User: The target is Regulation of nuclear pre-mRNA domain-containing protein 2.

Target sequence: HSAAGGSLESTLNRKLQNVTNTMDSIQGLSTWCIDNKKYHSVIVRHWIKCLRKSDASHRLNLLYLANDVIQNCKRKNAIVYRTAFAEVLPDAFHSNRAARRTDHASYSCFCGSSGKCGHG

Starting binder: MKKEKKLSPKEEKKRIIRILLELLKEMKEDILELIEEIEEKNKGNAVNSKELREYIDQSIEKLKKEL

The predicted pose of the binder on its target:
């Protein structure tokens, strides 16, 4: 890993790309995530990033990874994963919706020439 | 400095569990659709699909019990 990121991010990205559709593989990576709970923000961000780029087979693997972490994190004092996934899972589904529809730019909020925002 | 209603730690955990239950239901729908897509394309890759279908159902039930 030649990047100035962290060896964790390189290792994580490789593990996320290589997880297979077996329970052994899913549970192995889940355990690794839970063991690295102090990096939960990075782990969850790379998870959703990988999910959005994945085909059907790999998307399935990643969804079961998230579920396994959510279920097992309390036994290892890694409950922070429940909050982290709760924050990012809507983005996983919303990003599919947003990719279909580009959100409007905010330049229409800056319309100060013809109208006034109330009085006062 | 706005005052919000203060939830106890147990109530906050339950709030997060309710959110996760909704999200796991959405995840289950995605999973079922993905399994059907994979089974249509590649019969060999379905070897774990029954176990995986049951796992998401069991996960939802386990979270409901924590409420």
């Amino acid at each position: 890993h030649s990047a100035a990121g962290g060896s964790l991010e390189s290792t994580l990205n490789r593990k996320l790309q290589n997880v297979t559709n077996t329970m052994d593989s899913i549970q192995g990576l889940s355990t690794w995530c839970i063991d690295n709970k102090k990096y939960h923000s990075v782990i969850v961000r790379h998870w959703i990033k990988c999910l959005r780029k994945s085909d059907a087979s790999h998307r399935l693997n990643l969804l079961y990874l998230a579920n396994d972490v959510i279920q097992n994190c309390k036994r290892k004092n890694a409950i922070v994963y429940r909050t982290a996934f709760a924050e990012v899972l809507p983005d996983a589904f919303h990003s599919n919706r947003a990719a279909r529809r580009t959100d409007h730019a905010s330049y229409s909020c800056f319309c100060g020439s013809s109208g006034k925002c109330g009085h006062g | 400095m706005k005052k919000e209603k203060k939830l106890s730690p147990k109530e906050e955990k339950k709030r997060i569990i309710r959110i996760l239950l909704e999200l796991l239901k959405e995840m289950k729908e995605d999973i079922l659709e993905l399994i059907e897509e994979i089974e249509e394309k590649n019969k060999g890759n379905a070897v774990n699909s029954k176990e995986l279908r049951e796992y998401i159902d069991q996960s939802i039930e386990k979270l409901k019990k924590e409420l």

Model: All structures and binding outcomes here are computed predictions, not measurements.

User: Estimate whether Met27Asn with Leu63Gln in the binder improves, impairs or maintains binding.

Model: Likely impairs it severely. Binder Met27 lies against target Leu63, Leu89 and Phe93, while the binder's own Leu63 is peripheral. The variant has no reliable pose, plausibly because asparagine suits that greasy patch poorly.

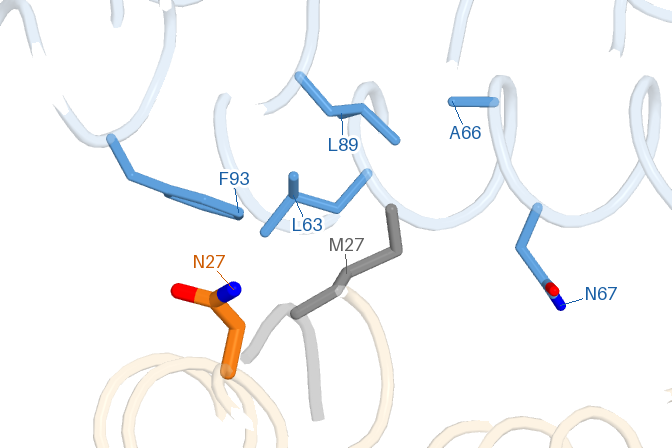
Met27Asn overlaid on the earlier pose near target Leu63, Leu89 and Phe93, with the old side chain gray, the new orange and target residues blue. In every panel, a dashed line is a polar contact in that particular model; the discussion ignores those that don't recur across predictions.

User: Is Arg53Ala with Ser59Asn harmful or helpful to the complex?

Model: Predicted to be very harmful. Binder position 53 keeps its backbone hydrogen bond to target Tyr64. Position 59 trades its hydrogen bond to target Asn67 for a backbone bond to Gln71, so the larger asparagine may fit less well.

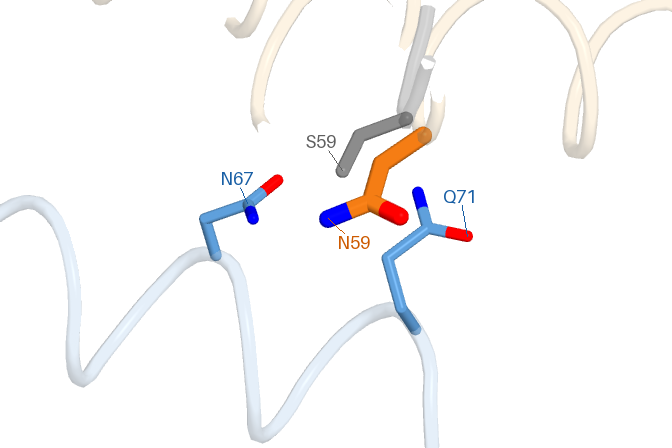
Ser59Asn beside target Asn67 and Gln71.

User: Should I prioritize Leu52Asp with Glu66Arg?

Model: No; predicted binding falls sharply, and the binder's placement becomes uncertain. Its Leu52 originally rests on target Tyr64, and its Glu66 forms salt bridges with target Lys74 and Arg82. Arginine could repel those positive partners, though the aspartate may also hurt.

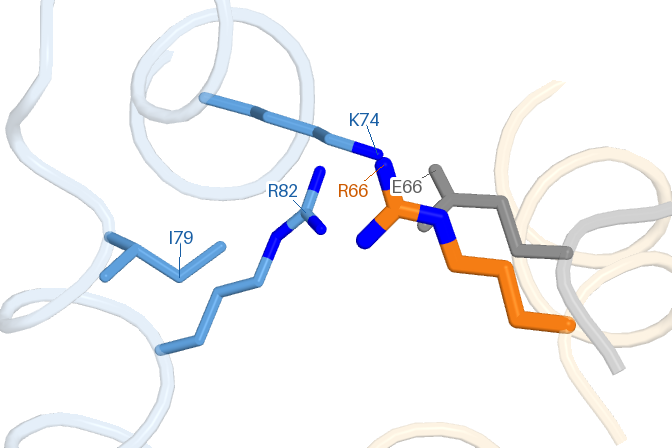
Glu66Arg near target Lys74 and Arg82.

User: What do you estimate for Leu52Gln with Ser59Thr?

Model: Binding likely improves, and this becomes the running best. Binder Gln52 stays against target Tyr64 and gains a hydrogen bond to the backbone of target Asn21. Binder Thr59 bonds to both target Asn67 and Gln71, where serine bonds only to the former. Either gain may outweigh the lost salt bridge between binder Asp30 and target Arg59.

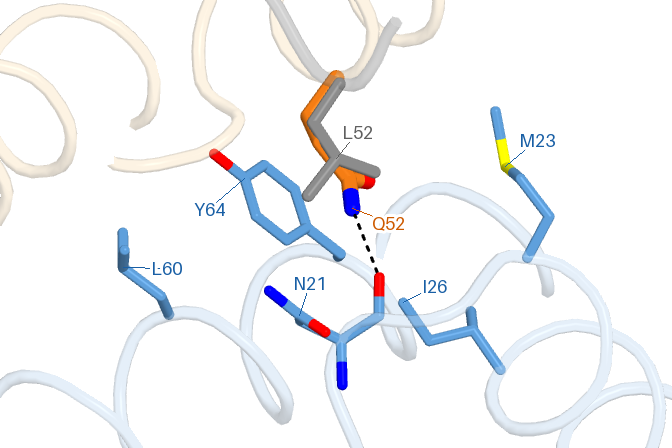
Leu52Gln among target Asn21, Met23 and Tyr64.

User: On that design, does Gln58Thr with Glu66Leu help or harm?

Model: Neither; the prediction is roughly neutral, so the running best stays. Binder Thr58 gains a hydrogen bond to target Gln71, while position 66 gives up both salt bridges. The effects may cancel, or both may be small.

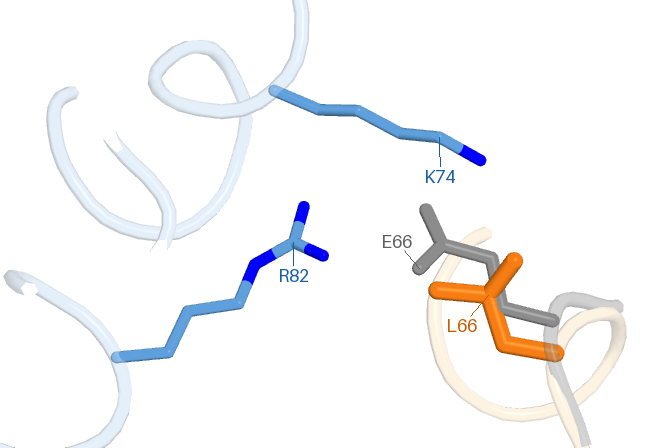
Glu66Leu beside target Lys74 and Arg82.

User: Is Ser49Ala with Tyr55Val worth making?

Model: No; expected binding falls. Binder Ser49 only grazes the target, but Tyr55 hydrogen-bonds to target Asp68 and leans on Gln71. Valine offers only a backbone bond to target Asn67, suggesting that this surface prefers a polar group.

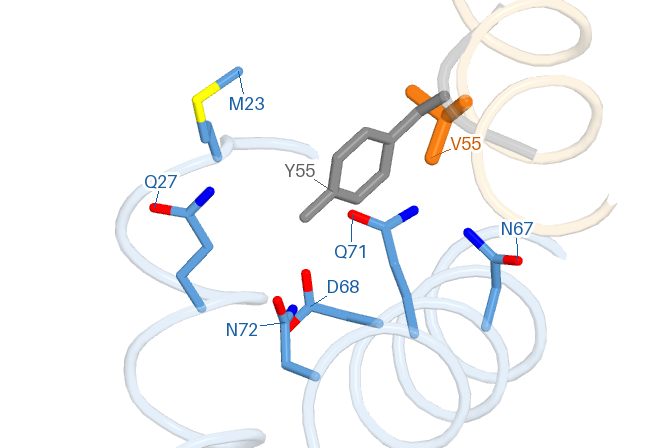
Tyr55Val near target Asn67, Asp68 and Gln71.

User: How would Leu20Lys with Leu34Tyr affect binding?

Model: They likely impair it greatly, leaving no dependable pose. Binder Leu20 nestles among target Ile70, Arg82 and Ala86, and binder Leu34 among target Ala56, Arg59 and Leu60. Lysine may bury a charge at the first site, and tyrosine may crowd the second.

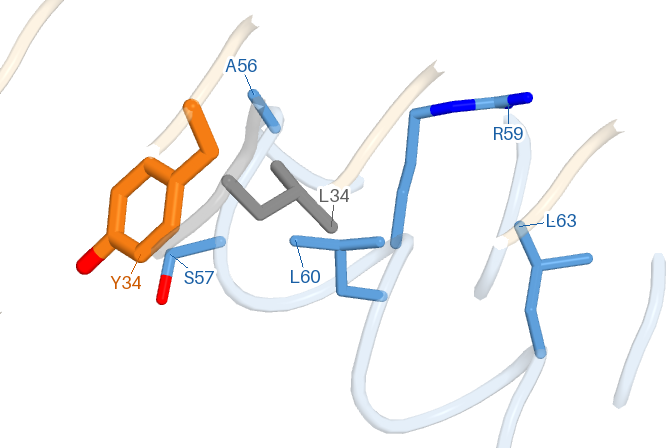
Leu34Tyr beside target Ala56, Arg59 and Leu60.

User: Are Leu20Arg, Glu26Ile and Leu34Ile together harmful or helpful?

Model: Very harmful, by prediction. Both leucines change again, along with a glutamate touching target Phe93. Positive charge near target Arg82 is one suspect, but without a trustworthy pose the cause stays open.

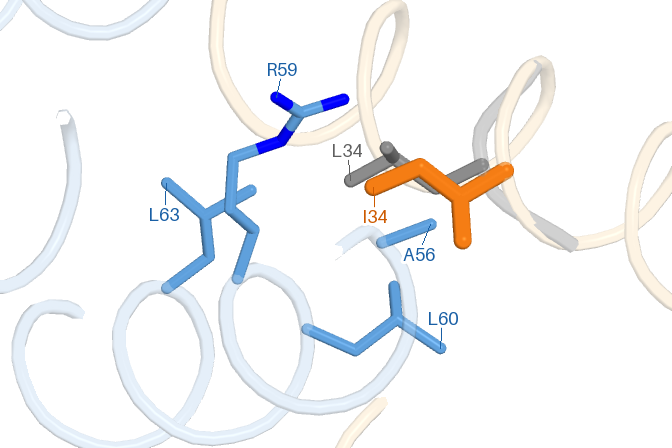
Leu34Ile overlaid on the earlier pose near target Ala56, Arg59 and Leu60.

User: Should I prioritize Leu20Lys with Leu24Ile?

Model: No; predicted binding drops steeply, again without a clear pose. Binder Leu24 merely brushes target Asn67. All three designs with a positive residue at binder position 20 fare badly, suggesting that it needs a hydrophobic one, though none isolates that change.

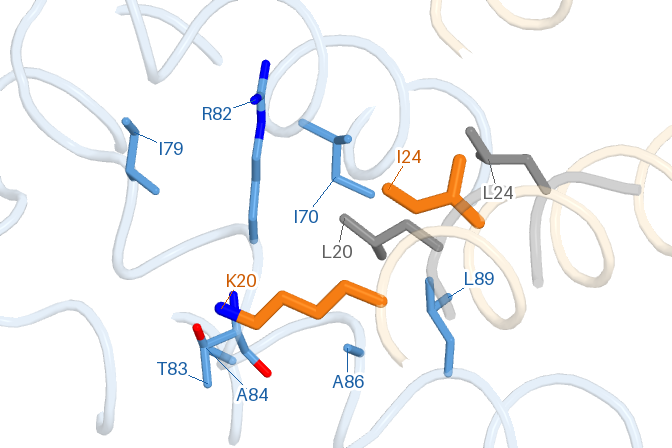
Leu20Lys and Leu24Ile overlaid on the earlier pose near target Ile70, Arg82 and Ala86.

User: Estimate the effect of Asp30Leu with Ile56Val.

Model: Binding likely improves, and both changes carry forward. Binder Asp30 touches only target Phe93, whereas leucine also reaches Leu63 and Asn96. Binder Val56 keeps the contacts with target Tyr64 and Asn67. Fuller coverage of the hydrophobic patch is a plausible reason, though valine may contribute.

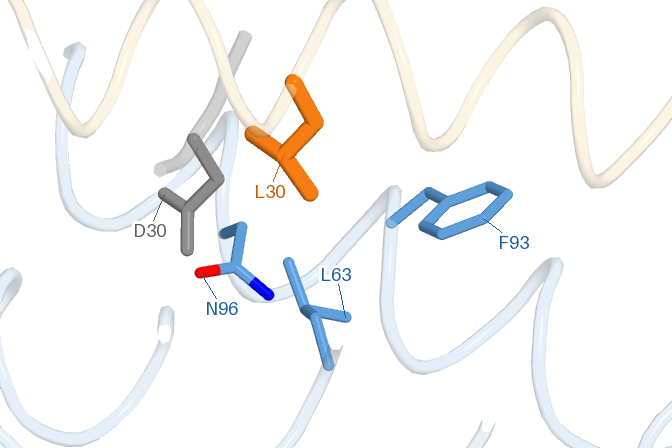
Asp30Leu among target Leu63, Phe93 and Asn96.

User: Do Glu26Lys, Glu37Phe and Tyr55Asn harm or help the complex?

Model: They are predicted to help, giving a new running best. Binder Lys26 still meets target Phe93, and binder Phe37 still meets target Ala56, though the salt bridge to target Arg100 goes. Binder Asn55 preserves hydrogen bonds to target Asp68 and Gln71, drops one to Asn72 and adds a backbone bond to Asn67. These contacts don't clearly explain the gain.

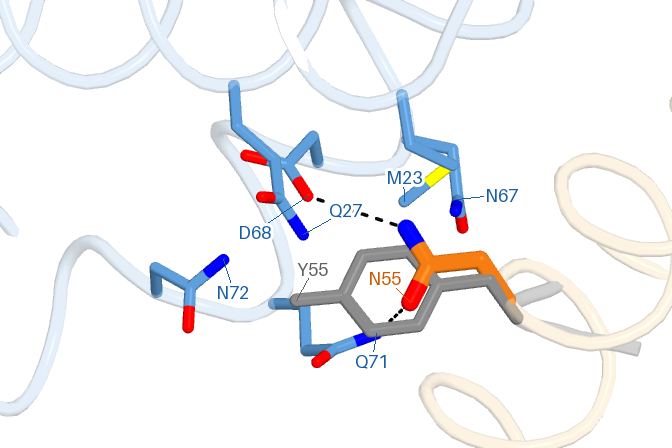
Tyr55Asn near target Asn67, Asp68 and Gln71.

User: Does a design with Glu12Arg, Leu23Ala and Gln52Asn deserve priority?

Model: No; computed binding falls a long way. Binder Leu23 spans target Ala86, Leu89, Pro90 and Phe93, while alanine reaches only Leu89. The shorter binder Asn52 keeps its bond to the backbone of target Asn21 but loses the second bond to that residue and contact with target Met23. Binder position 12 makes no lasting contact either way.

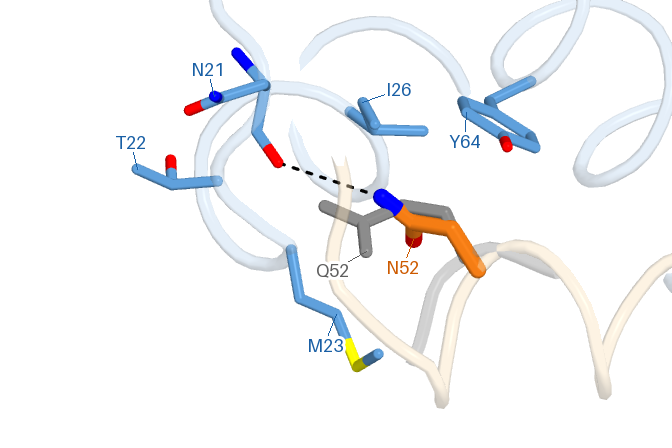
Gln52Asn beside target Asn21, Met23 and Tyr64.

User: Would Leu20Ile with Glu51Gln improve, impair or maintain binding?

Model: Likely impair it. Both positions keep their partners, but binder Gln52 loses a hydrogen bond to target Asn21, and binder Asn55 loses target Met23 and Asp68. The cost may therefore be indirect.

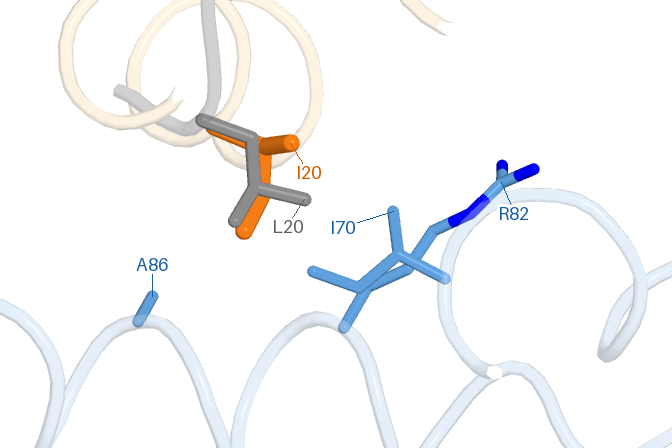
Leu20Ile among target Ile70, Arg82 and Ala86.

User: Is combining Ile16Val, Leu30Asp and Ile31Gln helpful or harmful?

Model: Strongly harmful in the prediction. Binder Asp30 leaves target Leu63 and Phe93 for a salt bridge with Arg100, and binder Gln31 loses target Tyr64. Binder Val16 keeps target Arg82 and adds Thr83. The new contacts apparently cannot make up for a less hydrophobic helix face.

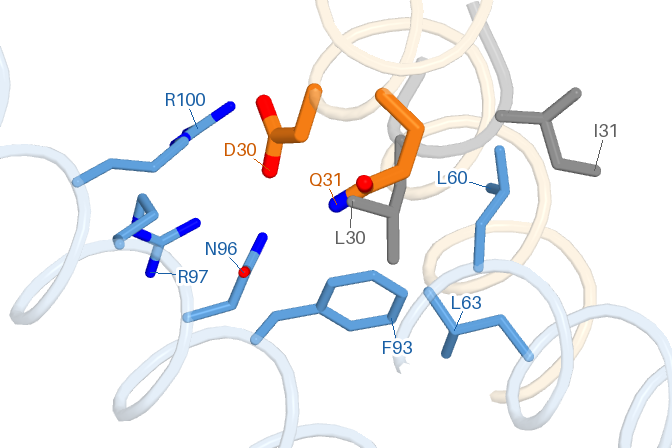
Ile31Gln and Leu30Asp near target Leu60, Leu63, Phe93 and Arg100, with the old binder overlaid on the new pose.

User: Should I put Asn48Leu with Gln52Glu high on my list?

Model: No; modelled binding is far weaker, and the pose shifts. Binder position 48 swaps its backbone bond to target Asn21 for contact with Tyr64, while binder Glu52 retains only target Met23. Losing the hydrogen bonds to the Asn21 loop may unseat the binder.

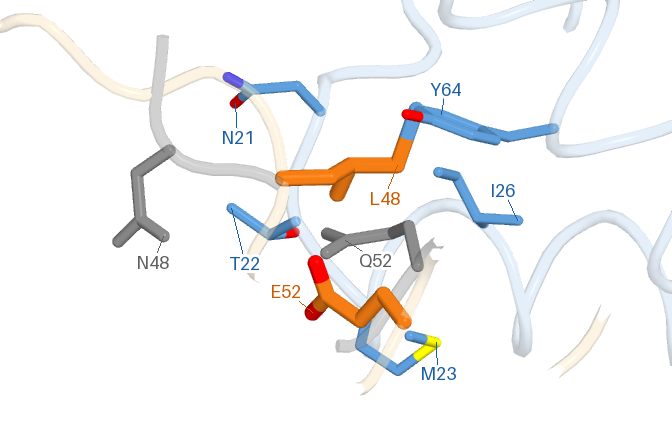
Gln52Glu and Asn48Leu near target Asn21, Met23 and Tyr64.

User: What is your estimate for Leu20Ile with Gln52Asn?

Model: Binding likely suffers greatly. Binder Ile20 loses target Arg82, and binder Asn52 again loses target Met23 and one bond to Asn21. The drop exceeds that for Leu20Ile with Glu51Gln, hinting that glutamine's reach matters at position 52.

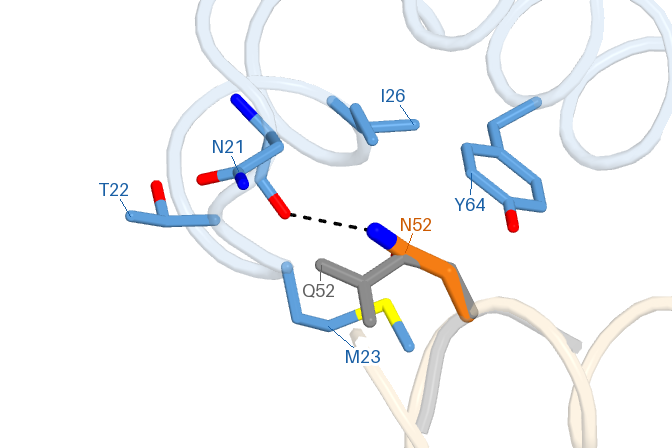
Gln52Asn with target Asn21, Met23 and Tyr64.

User: Does Leu23Ala with Gln52Asn help or harm?

Model: It is expected to harm binding. Binder Ala23 again touches only target Leu89, and binder Asn52 gives up the same contacts as before. The loss is milder than with Glu12Arg included, which contacts at position 12 don't explain.

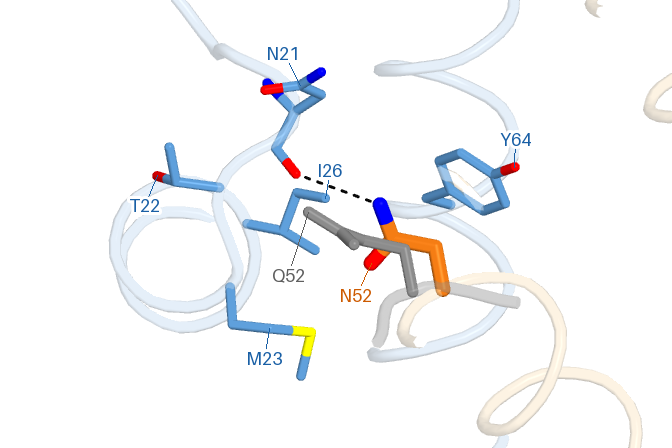
Gln52Asn near target Asn21, Thr22, Met23 and Tyr64.

User: Should I prioritize Ile31Met with Asn55Val?

Model: No; predicted binding falls. Binder Met31 keeps target Leu60, Leu63 and Tyr64, but binder Val55 forfeits the hydrogen bonds to target Asp68 and Gln71. This echoes Tyr55Val and suggests that those bonds matter.

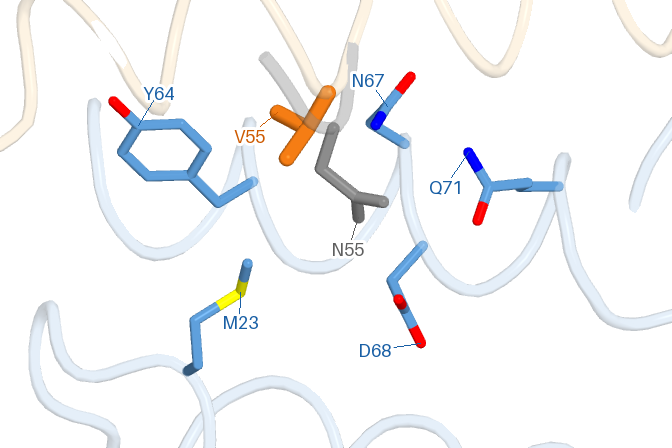
Asn55Val beside target Tyr64, Asn67, Asp68 and Gln71.

User: Which design is best overall, and what does this target want?

Model: The best carries Glu26Lys, Asp30Leu, Glu37Phe, Leu52Gln, Tyr55Asn, Ile56Val and Ser59Thr, and is predicted to bind far better than the start.

Its sequence: MKKEKKLSPKEEKKRIIRILLELLKKMKELILELIEFIEEKNKGNAVNSKEQRENVDQTIEKLKKEL

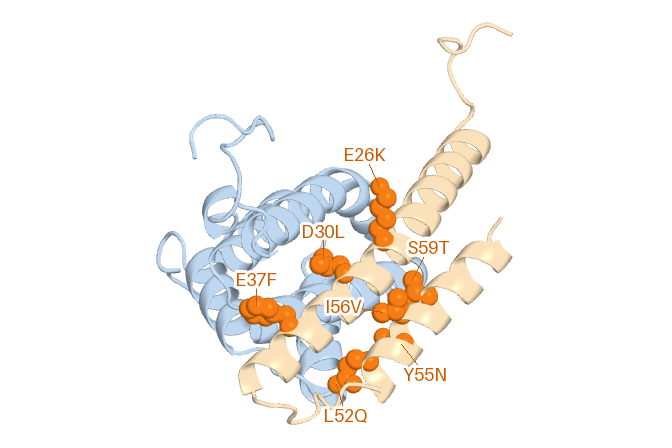
The final complex, with the target pale blue, the binder pale orange and changed side chains as orange spheres.

The predictions favor a hydrophobic stripe on the binder's first helix. Leu20, Leu23, Met27, Leu30, Ile31 and Leu34 cover the target surface around Leu60, Leu63, Ile70, Leu89 and Phe93.

On the binder's loop and second helix, they favor neutral hydrogen-bonding residues of suitable length: Asn48 and Gln52 for target Asn21, and Asn55 and Thr59 for target Asn67, Asp68 and Gln71. Binder Glu66 pairs with target Lys74 and Arg82, though those bridges may be dispensable.

Because the changes come in groups, each preference is an inference. In the binder, the predictions argue against positive charge at 20 or 66, polar residues at 27, 30 or 31, alanine at 23, a shorter or acidic residue at 52, and valine at 55.